Biochemist: The site combines greasy side chains with acidic and basic ones, mostly on helices. How does an antibody cover the nonpolar parts while accommodating both kinds of charge? The target is a transposase IS30-like HTH domain-containing protein from the Bacillus cereus group.

Target sequence: MSYKIQKSQPFTISDLRKLEKKEKQTSRQRRITAVRMVMEGYTMVDVAAILGMHRQSVASYSKKVQRT

Starting antibody Fv: VH: EVQLVESGGGLVQPGGSLRLSCEASEIDISEYLMNWVRQAPGKGLEWVSIIFPSGSINYADSVKGRFTISRDNSKNTMYLQMNSLRAEDTAVYYCARFNVYNGFDFWGQGTLVTVSS VL: QSVLTQPPSVSAAPGQKVTISCSGSSSNIGRNPVSWYQQLPGTAPKLLIYDNSDRPSGIPDRFSGSKSGTSATLGITGLQTGDEADYYCGTFDSSSRRVVFGGGTKLTVL

Predicted complex (target, then binder):
Amino acid sequence: MSYKIQKSQPFTISDLRKLEKKEKQTSRQRRITAVRMVMEGYTMVDVAAILGMHRQSVASYSKKVQRT
Amino acid sequence: EVQLVESGGGLVQPGGSLRLSCEASEIDISEYLMNWVRQAPGKGLEWVSIIFPSGSINYADSVKGRFTISRDNSKNTMYLQMNSLRAEDTAVYYCARFNVYNGFDFWGQGTLVTVSS
Amino acid sequence: QSVLTQPPSVSAAPGQKVTISCSGSSSNIGRNPVSWYQQLPGTAPKLLIYDNSDRPSGIPDRFSGSKSGTSATLGITGLQTGDEADYYCGTFDSSSRRVVFGGGTKLTVL
């Protein structure tokens, strides 16, 4: 399943929770988790620290999902 | 090597105050989840407080209103101001770095706080 | 009372195996990876397992971890007397934005 699939509507938090549960690849799951946390009101700098990611990756992946 | 060094522990009477320090080397503490964790003699680990990179802060219910975590990024140092100390605050206090995947991967050696008449 | 529940003690003979359970909730273990810490007498805690099942360098593969639902398990095989220690589970609680620990389990090797 590719996360490049575009939707006509933005992903919801519920959509992201479902994708998190299905995803087996650790790096993809971590990125999905990051986007969900930002949507839940965590700051990007805090999400990056919580998940051990670079802030640029959190910002980049969040923009990618929101553009759908 | 990443090092976290606590200082400021000591003997204090109930109702007194102490300030603990945690000086870090080879990491920038402003980029990590920095924590205080304590352990009373013969007891388990108790999480005390966290400061996030954003400056957001949380405390254990047992210390809310009495303890204040802070950091000075220019000194790469985290602090715990402990006021209105009680006998149950007697513990070794550790500073530690956390993230959800790596856990607490670096700990200081601890500093002892004894609250006794 | 600790947020995560562990048995207070476990024991087994040298060479045997034990498991140590850690029970939490959907807001902590159910959403976040679990880490385990070993504390030898008179020492600071040491990271033993992270990301549910991964071992830091220097931790032998007789230490293992797993997670299912809101529970996690530490497994120790080939028990040695040097394994006598307190063992703690820990994780992040997403709803309270805090780190939470288990109450600790004392392992005795008889």

Structural biologist: We can follow that residue by residue, numbering sequentially along each chain rather than by an antibody convention. The structures and binding effects are all computed, so treat them as plausible estimates, not measurements.

Biochemist: What does heavy Val100 to Leu do, in CDR-H3?

Structural biologist: It is predicted to bind better and becomes the current lead. Leucine keeps valine's backbone hydrogen bond and packing with target Ile50, but loses contact with target Leu51. The light Ser94 backbone also loses its hydrogen bond to target Tyr42, so the contacts don't explain the gain.

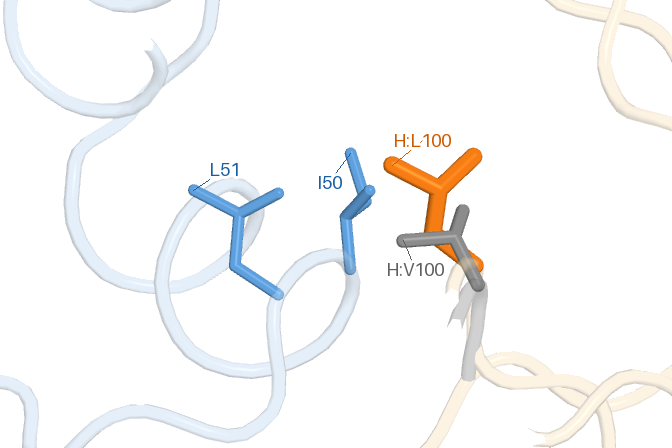
Heavy Val100 to Leu beside target Ile50 and Leu51, with the old side chain gray, the new one orange and target residues blue. In every panel, a dashed line is a polar contact in that particular model; a bond that most other predictions lack is treated as absent in the text.

Biochemist: How about heavy Tyr32 to Leu, light Ser94 to Tyr and light Arg97 to Thr?

Structural biologist: That mutant scores below the current lead. Beforehand, heavy Tyr32 grazes target Ala49, while in CDR-L3 light Ser94 brushes target Tyr42 and light Arg97 rests against it. The mutant cannot be placed reliably, so its contacts are unknown.

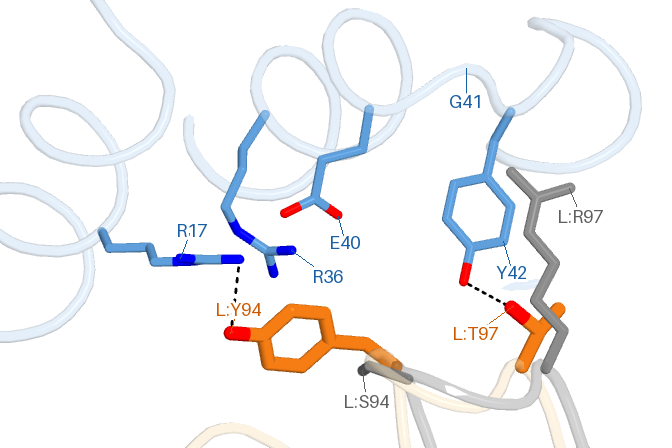
Light Ser94 to Tyr and Arg97 to Thr, with target Arg17, Arg36, Glu40 and Tyr42.

Biochemist: And heavy Pro53 to Gly, with light Phe92 to Met and Arg97 to Lys?

Structural biologist: Predicted binding is greatly reduced. Heavy Pro53, in CDR-H2, lies against target Val45, Asp46 and Ala49, and both light residues meet target Tyr42. No dependable pose emerges afterward. Glycine may loosen the loop, though its effect isn't isolated.

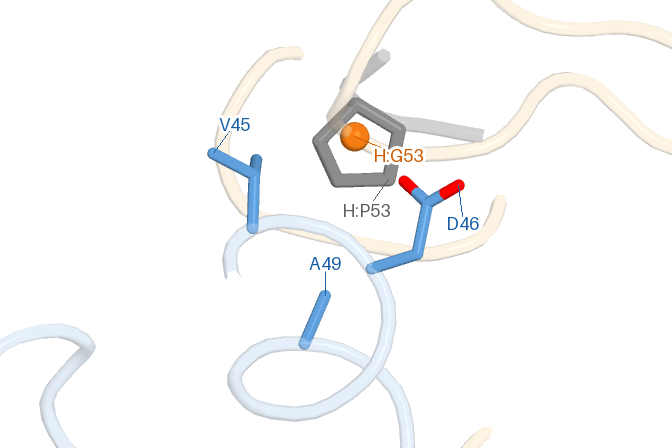
Heavy Pro53 to Gly beside target Val45, Asp46 and Ala49.

Biochemist: What about heavy Leu33 to Lys with light Phe92 to Met?

Structural biologist: The pair is expected to reduce affinity sharply. Heavy Leu33, in CDR-H1, contacts target Ile50, and light Phe92 contacts target Tyr42. The new arrangement is uncertain, but putting a charge against isoleucine is plausibly costly.

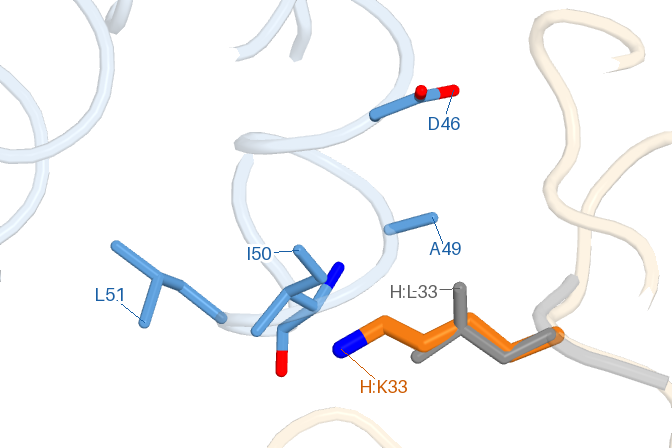
Heavy Leu33 to Lys, laid onto the earlier pose, with target Asp46, Ala49, Ile50 and Leu51.

Biochemist: Suppose we take heavy Pro53 to Ser and light Arg97 to Lys?

Structural biologist: This scores far below the current lead. The proline's packing around target Ala49 and the arginine's on target Tyr42 give way to an unresolved interface. Serine lacks proline's nonpolar ring and lysine lacks arginine's flat guanidinium; either could matter.

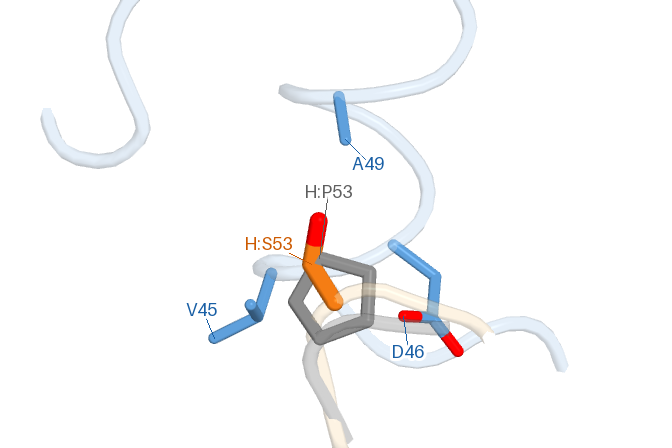
Heavy Pro53 to Ser near target Val45, Asp46 and Ala49.

Biochemist: What of heavy Tyr101 to Phe, with light Arg31 to Ser and Val99 to Ala?

Structural biologist: Predicted binding is essentially unchanged, and the current lead stays. Phenylalanine lies against target Arg30 and Leu51 as tyrosine does, suggesting the hydroxyl is dispensable here. In CDR-L1, light Arg31 presses against the like-charged target Arg17, whereas serine hydrogen-bonds to it through the backbone. Light position 99 makes no lasting contact either way.

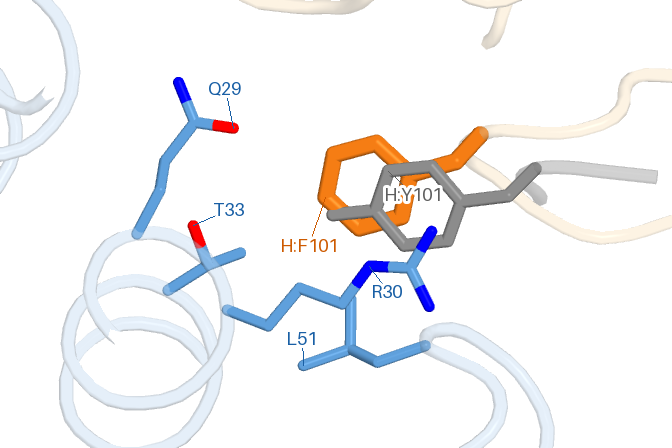
Heavy Tyr101 to Phe among target Gln29, Arg30, Thr33 and Leu51.

Biochemist: How do heavy Tyr32 to Leu and Leu33 to Phe fare?

Structural biologist: The mutant is predicted to bind much worse. The original residues skim target Ala49 and pack against target Ile50, respectively, and their replacements yield no trustworthy pose. Phenylalanine may be too bulky, although losing the tyrosine could contribute.

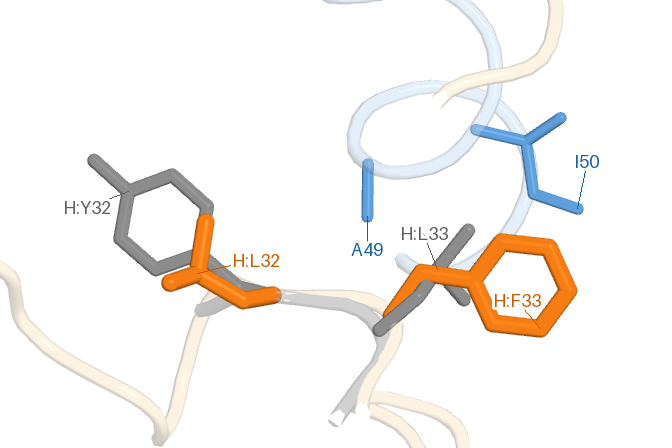
Heavy Leu33 to Phe and Tyr32 to Leu beside target Ala49 and Ile50.

Biochemist: And heavy Pro53 to Ala with heavy Asn99 to Asp?

Structural biologist: Predicted binding is strongly reduced. Alanine offers less surface than proline to target Val45, Asp46 and Ala49. Aspartate adds charge where heavy Asn99 lightly touches target Ala49 through Gly52. Either might hurt, but there is no reliable complex to inspect.

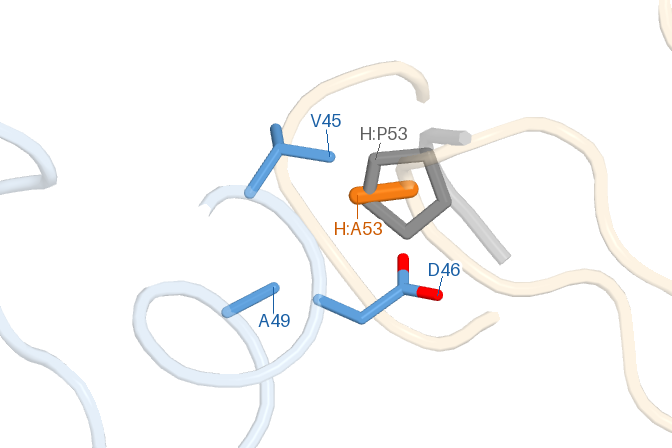
Heavy Pro53 to Ala with target Val45, Asp46 and Ala49.

Biochemist: What happens with heavy Leu33 to Lys and Leu100 to Ile?

Structural biologist: It scores far below the current lead. Both leucines contact target Ile50, heavy Leu100 also through a backbone hydrogen bond. The mutant's placement is uncertain; lysine's charge or isoleucine's branching near the backbone might disturb that patch.

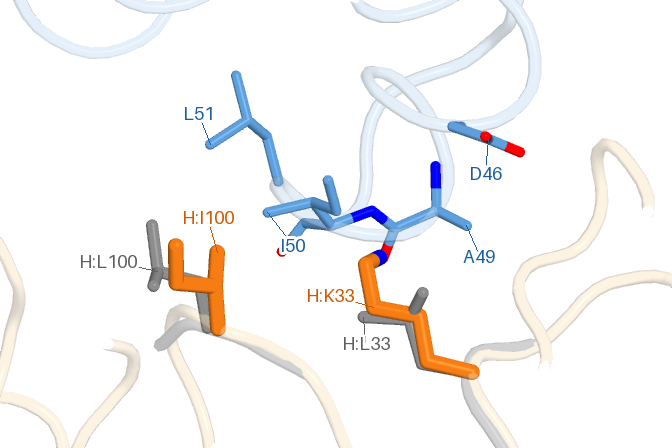
Heavy Leu33 to Lys and Leu100 to Ile, laid onto the earlier pose, with target Ala49, Ile50 and Leu51.

Biochemist: How about heavy Tyr101 to Leu and light Arg97 to Lys?

Structural biologist: They are expected to reduce affinity greatly. The tyrosine lies against target Arg30 and Leu51, and the arginine against target Tyr42. Both replacements remove a flat group, but without a credible pose I can't say which contact suffers.

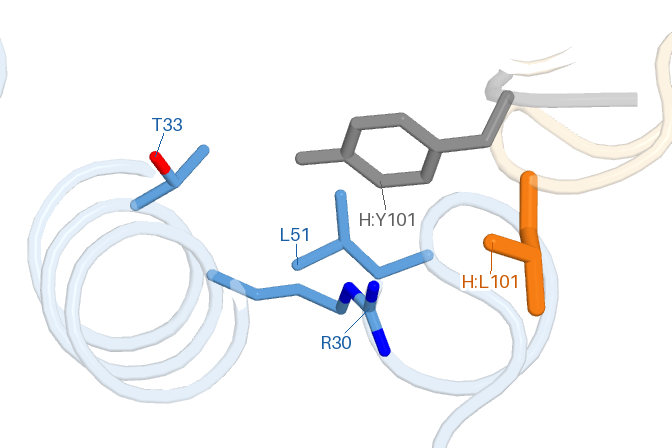
Heavy Tyr101 to Leu near target Arg30, Thr33 and Leu51.

Biochemist: And heavy Pro53 to Leu with light Ser94 to Gly?

Structural biologist: That is predicted to bind worse. Leucine still meets target Val45 and Ala49, while a backbone hydrogen bond replaces the packing on target Asp46. Glycine, like serine, only grazes target Tyr42. With such similar contacts, added loop flexibility is a possible cause.

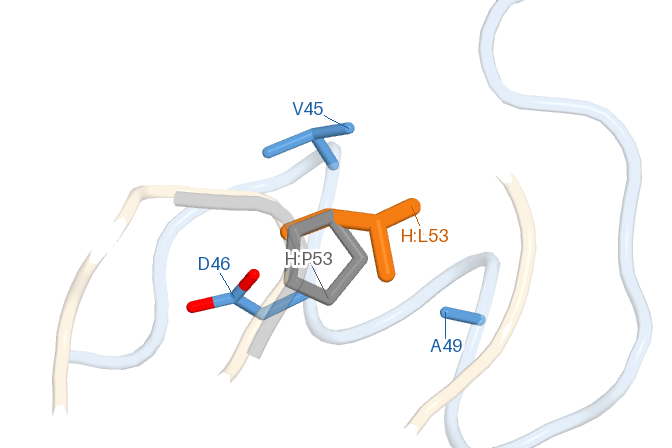
Heavy Pro53 to Leu beside target Val45, Asp46 and Ala49.

Biochemist: What do heavy Leu33 to Val and Asn99 to Arg give?

Structural biologist: Predicted binding is improved, and both mutations enter the current lead. Valine contacts target Ala49 as well as Ile50, while arginine, like asparagine, only brushes them. Heavy Phe52, Phe98 and Tyr101 gain packing on target Tyr42, Ile50 and Gln29, respectively. Heavy Pro53 leaves target Val45, and light Arg31's charge moves away from target Arg17. Perhaps the smaller valine lets the interface settle, but neither mutation can take sole credit.

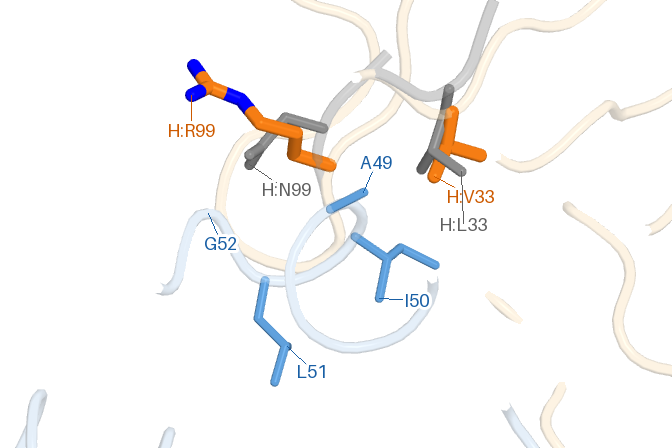
Heavy Leu33 to Val and Asn99 to Arg beside target Ala49 through Gly52.

Biochemist: What about light Asp54 to Glu, Ser94 to Tyr and Arg97 to Gln?

Structural biologist: This mutant scores far below the current lead. Glutamate loses the salt bridge that light Asp54, in CDR-L2, makes with target Lys22. Tyrosine keeps serine's hydrogen bond to target Arg36 and adds packing there and on target Met37. Glutamine stays on target Tyr42 but loses arginine's bond to the target Glu40 backbone. Heavy Tyr101 also loses packing on target Gln29 and Thr33, and light Arg31 shifts from target Arg36 to Arg17. The losses apparently outweigh the added packing.

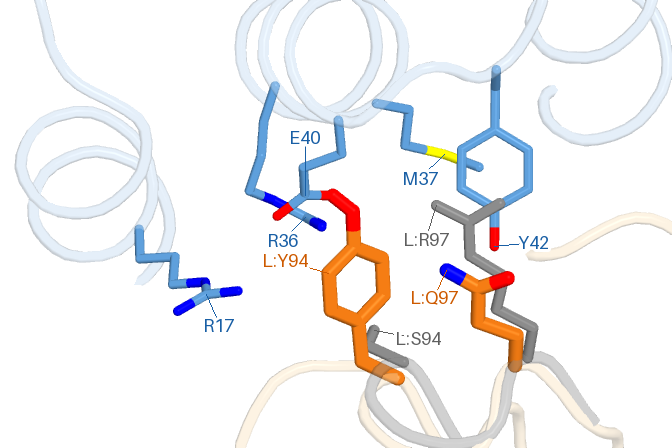
Light Ser94 to Tyr and Arg97 to Gln, the old binder laid onto the new pose, with target Arg36, Met37, Glu40 and Tyr42.

Biochemist: And heavy Val33 to Lys alone?

Structural biologist: It is predicted to bind far worse. Valine's fit against target Ala49 and Ile50 gives way to no convincing pose. Here lysine's effect is isolated, supporting the idea that this nonpolar spot rejects a long, charged side chain.

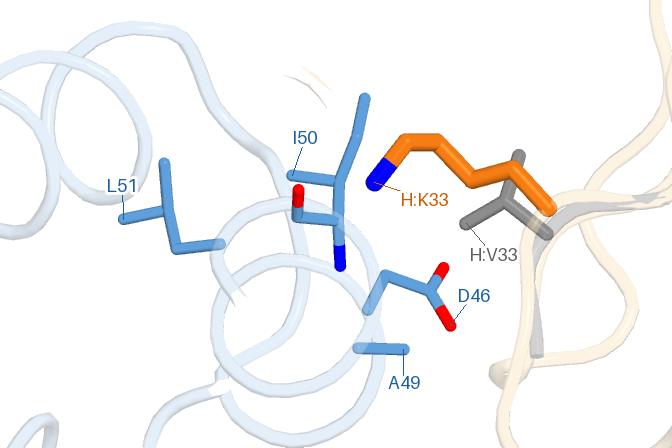
Heavy Val33 to Lys, laid onto the earlier pose, with target Asp46, Ala49, Ile50 and Leu51.

Biochemist: How does heavy Tyr101 to Asp fare?

Structural biologist: Predicted binding is reduced. Tyrosine spans target Gln29, Arg30, Thr33 and Leu51 and hydrogen-bonds to that threonine. Aspartate trades all this for a salt bridge with target Arg30, which seems insufficient compensation.

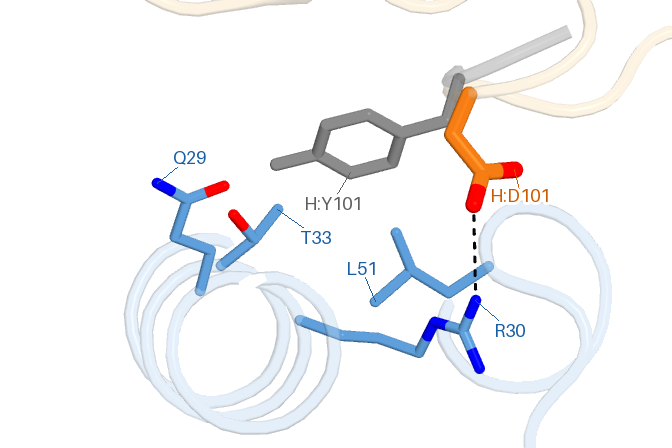
Heavy Tyr101 to Asp among target Gln29, Arg30, Thr33 and Leu51.

Biochemist: What of light Phe92 to Gln and Arg97 to Tyr?

Structural biologist: It scores about level with the current lead and isn't carried forward. Glutamine only skims target Tyr42 and Ile50, where phenylalanine packs. Tyrosine keeps arginine's contact with target Tyr42 but not its bond to target Glu40. Heavy Leu100 loses packing on target Ile50, and light Arg31 moves from target Arg36 to Arg17. The contacts don't explain why this costs so little.

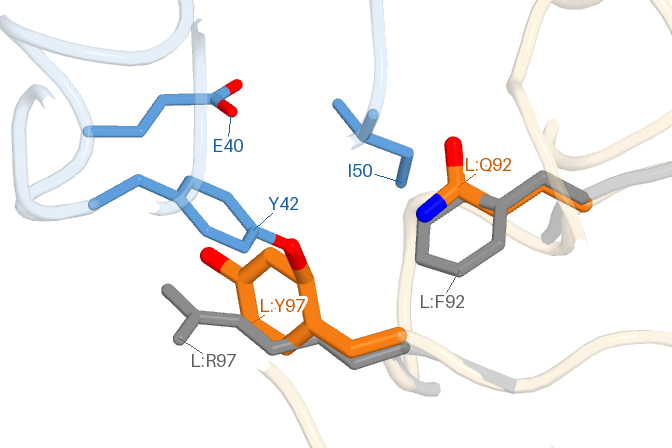
Light Arg97 to Tyr and Phe92 to Gln, the old binder laid onto the new pose, with target Glu40, Tyr42 and Ile50.

Biochemist: And light Arg31 to Ala, Phe92 to Tyr and Ser94 to Asp?

Structural biologist: Together they are expected to enhance affinity, and the mutant becomes the current lead. Alanine removes a positive charge beside target Arg36, and its backbone bonds to target Arg17. Tyrosine gives up target Ile50 but adds a hydrogen bond to the packing on target Tyr42. Aspartate exchanges serine's bond to target Arg36 for a salt bridge with target Arg17, albeit near the acidic target Glu40.

Elsewhere, light Asn32 switches its hydrogen bond from target Arg36 to Arg17, the light Gly30 backbone bonds to target Lys21, and light Asp54 loses target Lys22. Heavy Arg99 replaces heavy Leu100 in packing against target Ile50. Better charge matching is a plausible explanation, though no mutation is isolated.

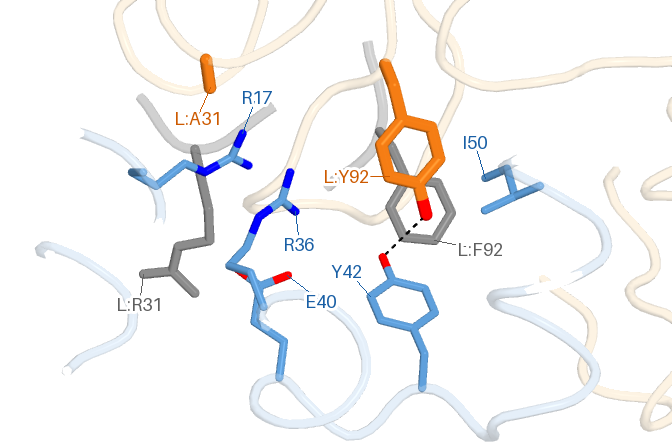
Light Phe92 to Tyr and Arg31 to Ala, with target Arg17, Arg36, Glu40, Tyr42 and Ile50.

Biochemist: What does heavy Ser56 to Asp do?

Structural biologist: It scores below the current lead. This CDR-H2 serine just reaches target Asp46, so aspartate puts like charges together, probably causing repulsion. Light Asn32 also loses its hydrogen bond to target Arg17.

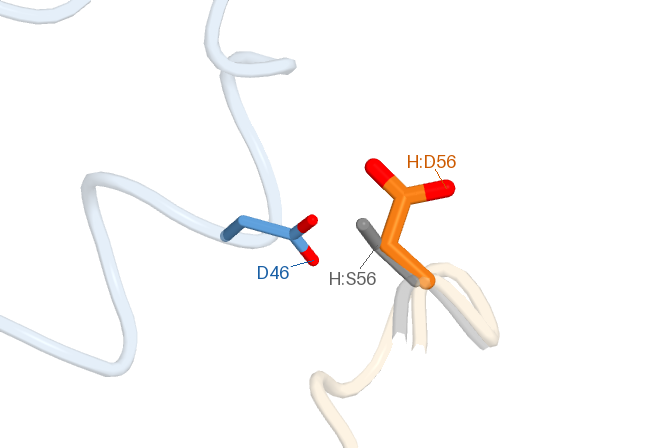
Heavy Ser56 to Asp beside target Asp46.

Biochemist: Which design comes out best overall?

Structural biologist: The one combining heavy Leu33 to Val, Asn99 to Arg and Val100 to Leu with light Arg31 to Ala, Phe92 to Tyr and Ser94 to Asp. It is predicted to bind far better than the start, with a confidently modelled interface.

Final sequence: VH: EVQLVESGGGLVQPGGSLRLSCEASEIDISEYVMNWVRQAPGKGLEWVSIIFPSGSINYADSVKGRFTISRDNSKNTMYLQMNSLRAEDTAVYYCARFRLYNGFDFWGQGTLVTVSS VL: QSVLTQPPSVSAAPGQKVTISCSGSSSNIGANPVSWYQQLPGTAPKLLIYDNSDRPSGIPDRFSGSKSGTSATLGITGLQTGDEADYYCGTYDDSSRRVVFGGGTKLTVL

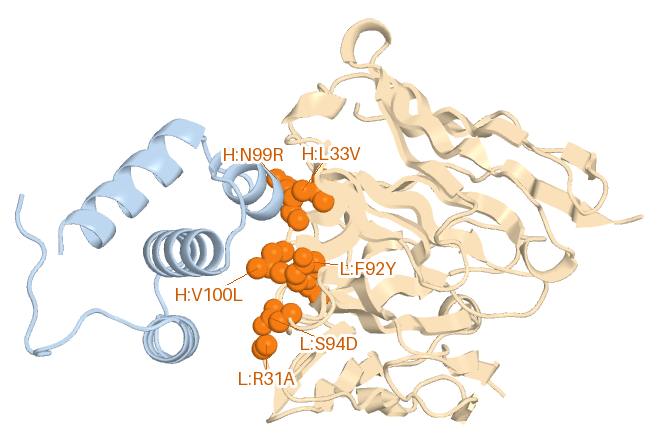
The final complex, target pale blue and binder pale orange, with side chains that differ from the start as orange spheres.

Biochemist: So what does this target want from a binder?

Structural biologist: The predictions favor nonpolar cover over target Ala49, Ile50 and Leu51, using compact valine at heavy 33, phenylalanines at heavy 52 and 98, and leucine at heavy 100, whose backbone bonds to target Ile50. They favor proline at heavy 53, beside heavy Ser54 bonding to target Asp46, and an aromatic ring at heavy 101 against target Arg30.

On the light chain, they favor Tyr92 and Arg97 around target Tyr42, though glutamine and tyrosine together are tolerated there. A small neutral residue at light 31 with aspartate at light 94 suits target Arg17, while light Asp51 pairs with target Arg30.

They argue against lysine at heavy 33 and aspartate at heavy 56 or 101. Phenylalanine at heavy 33, replacing heavy Pro53 and lysine at light 97 also look unfavorable, although those appear only alongside other mutations.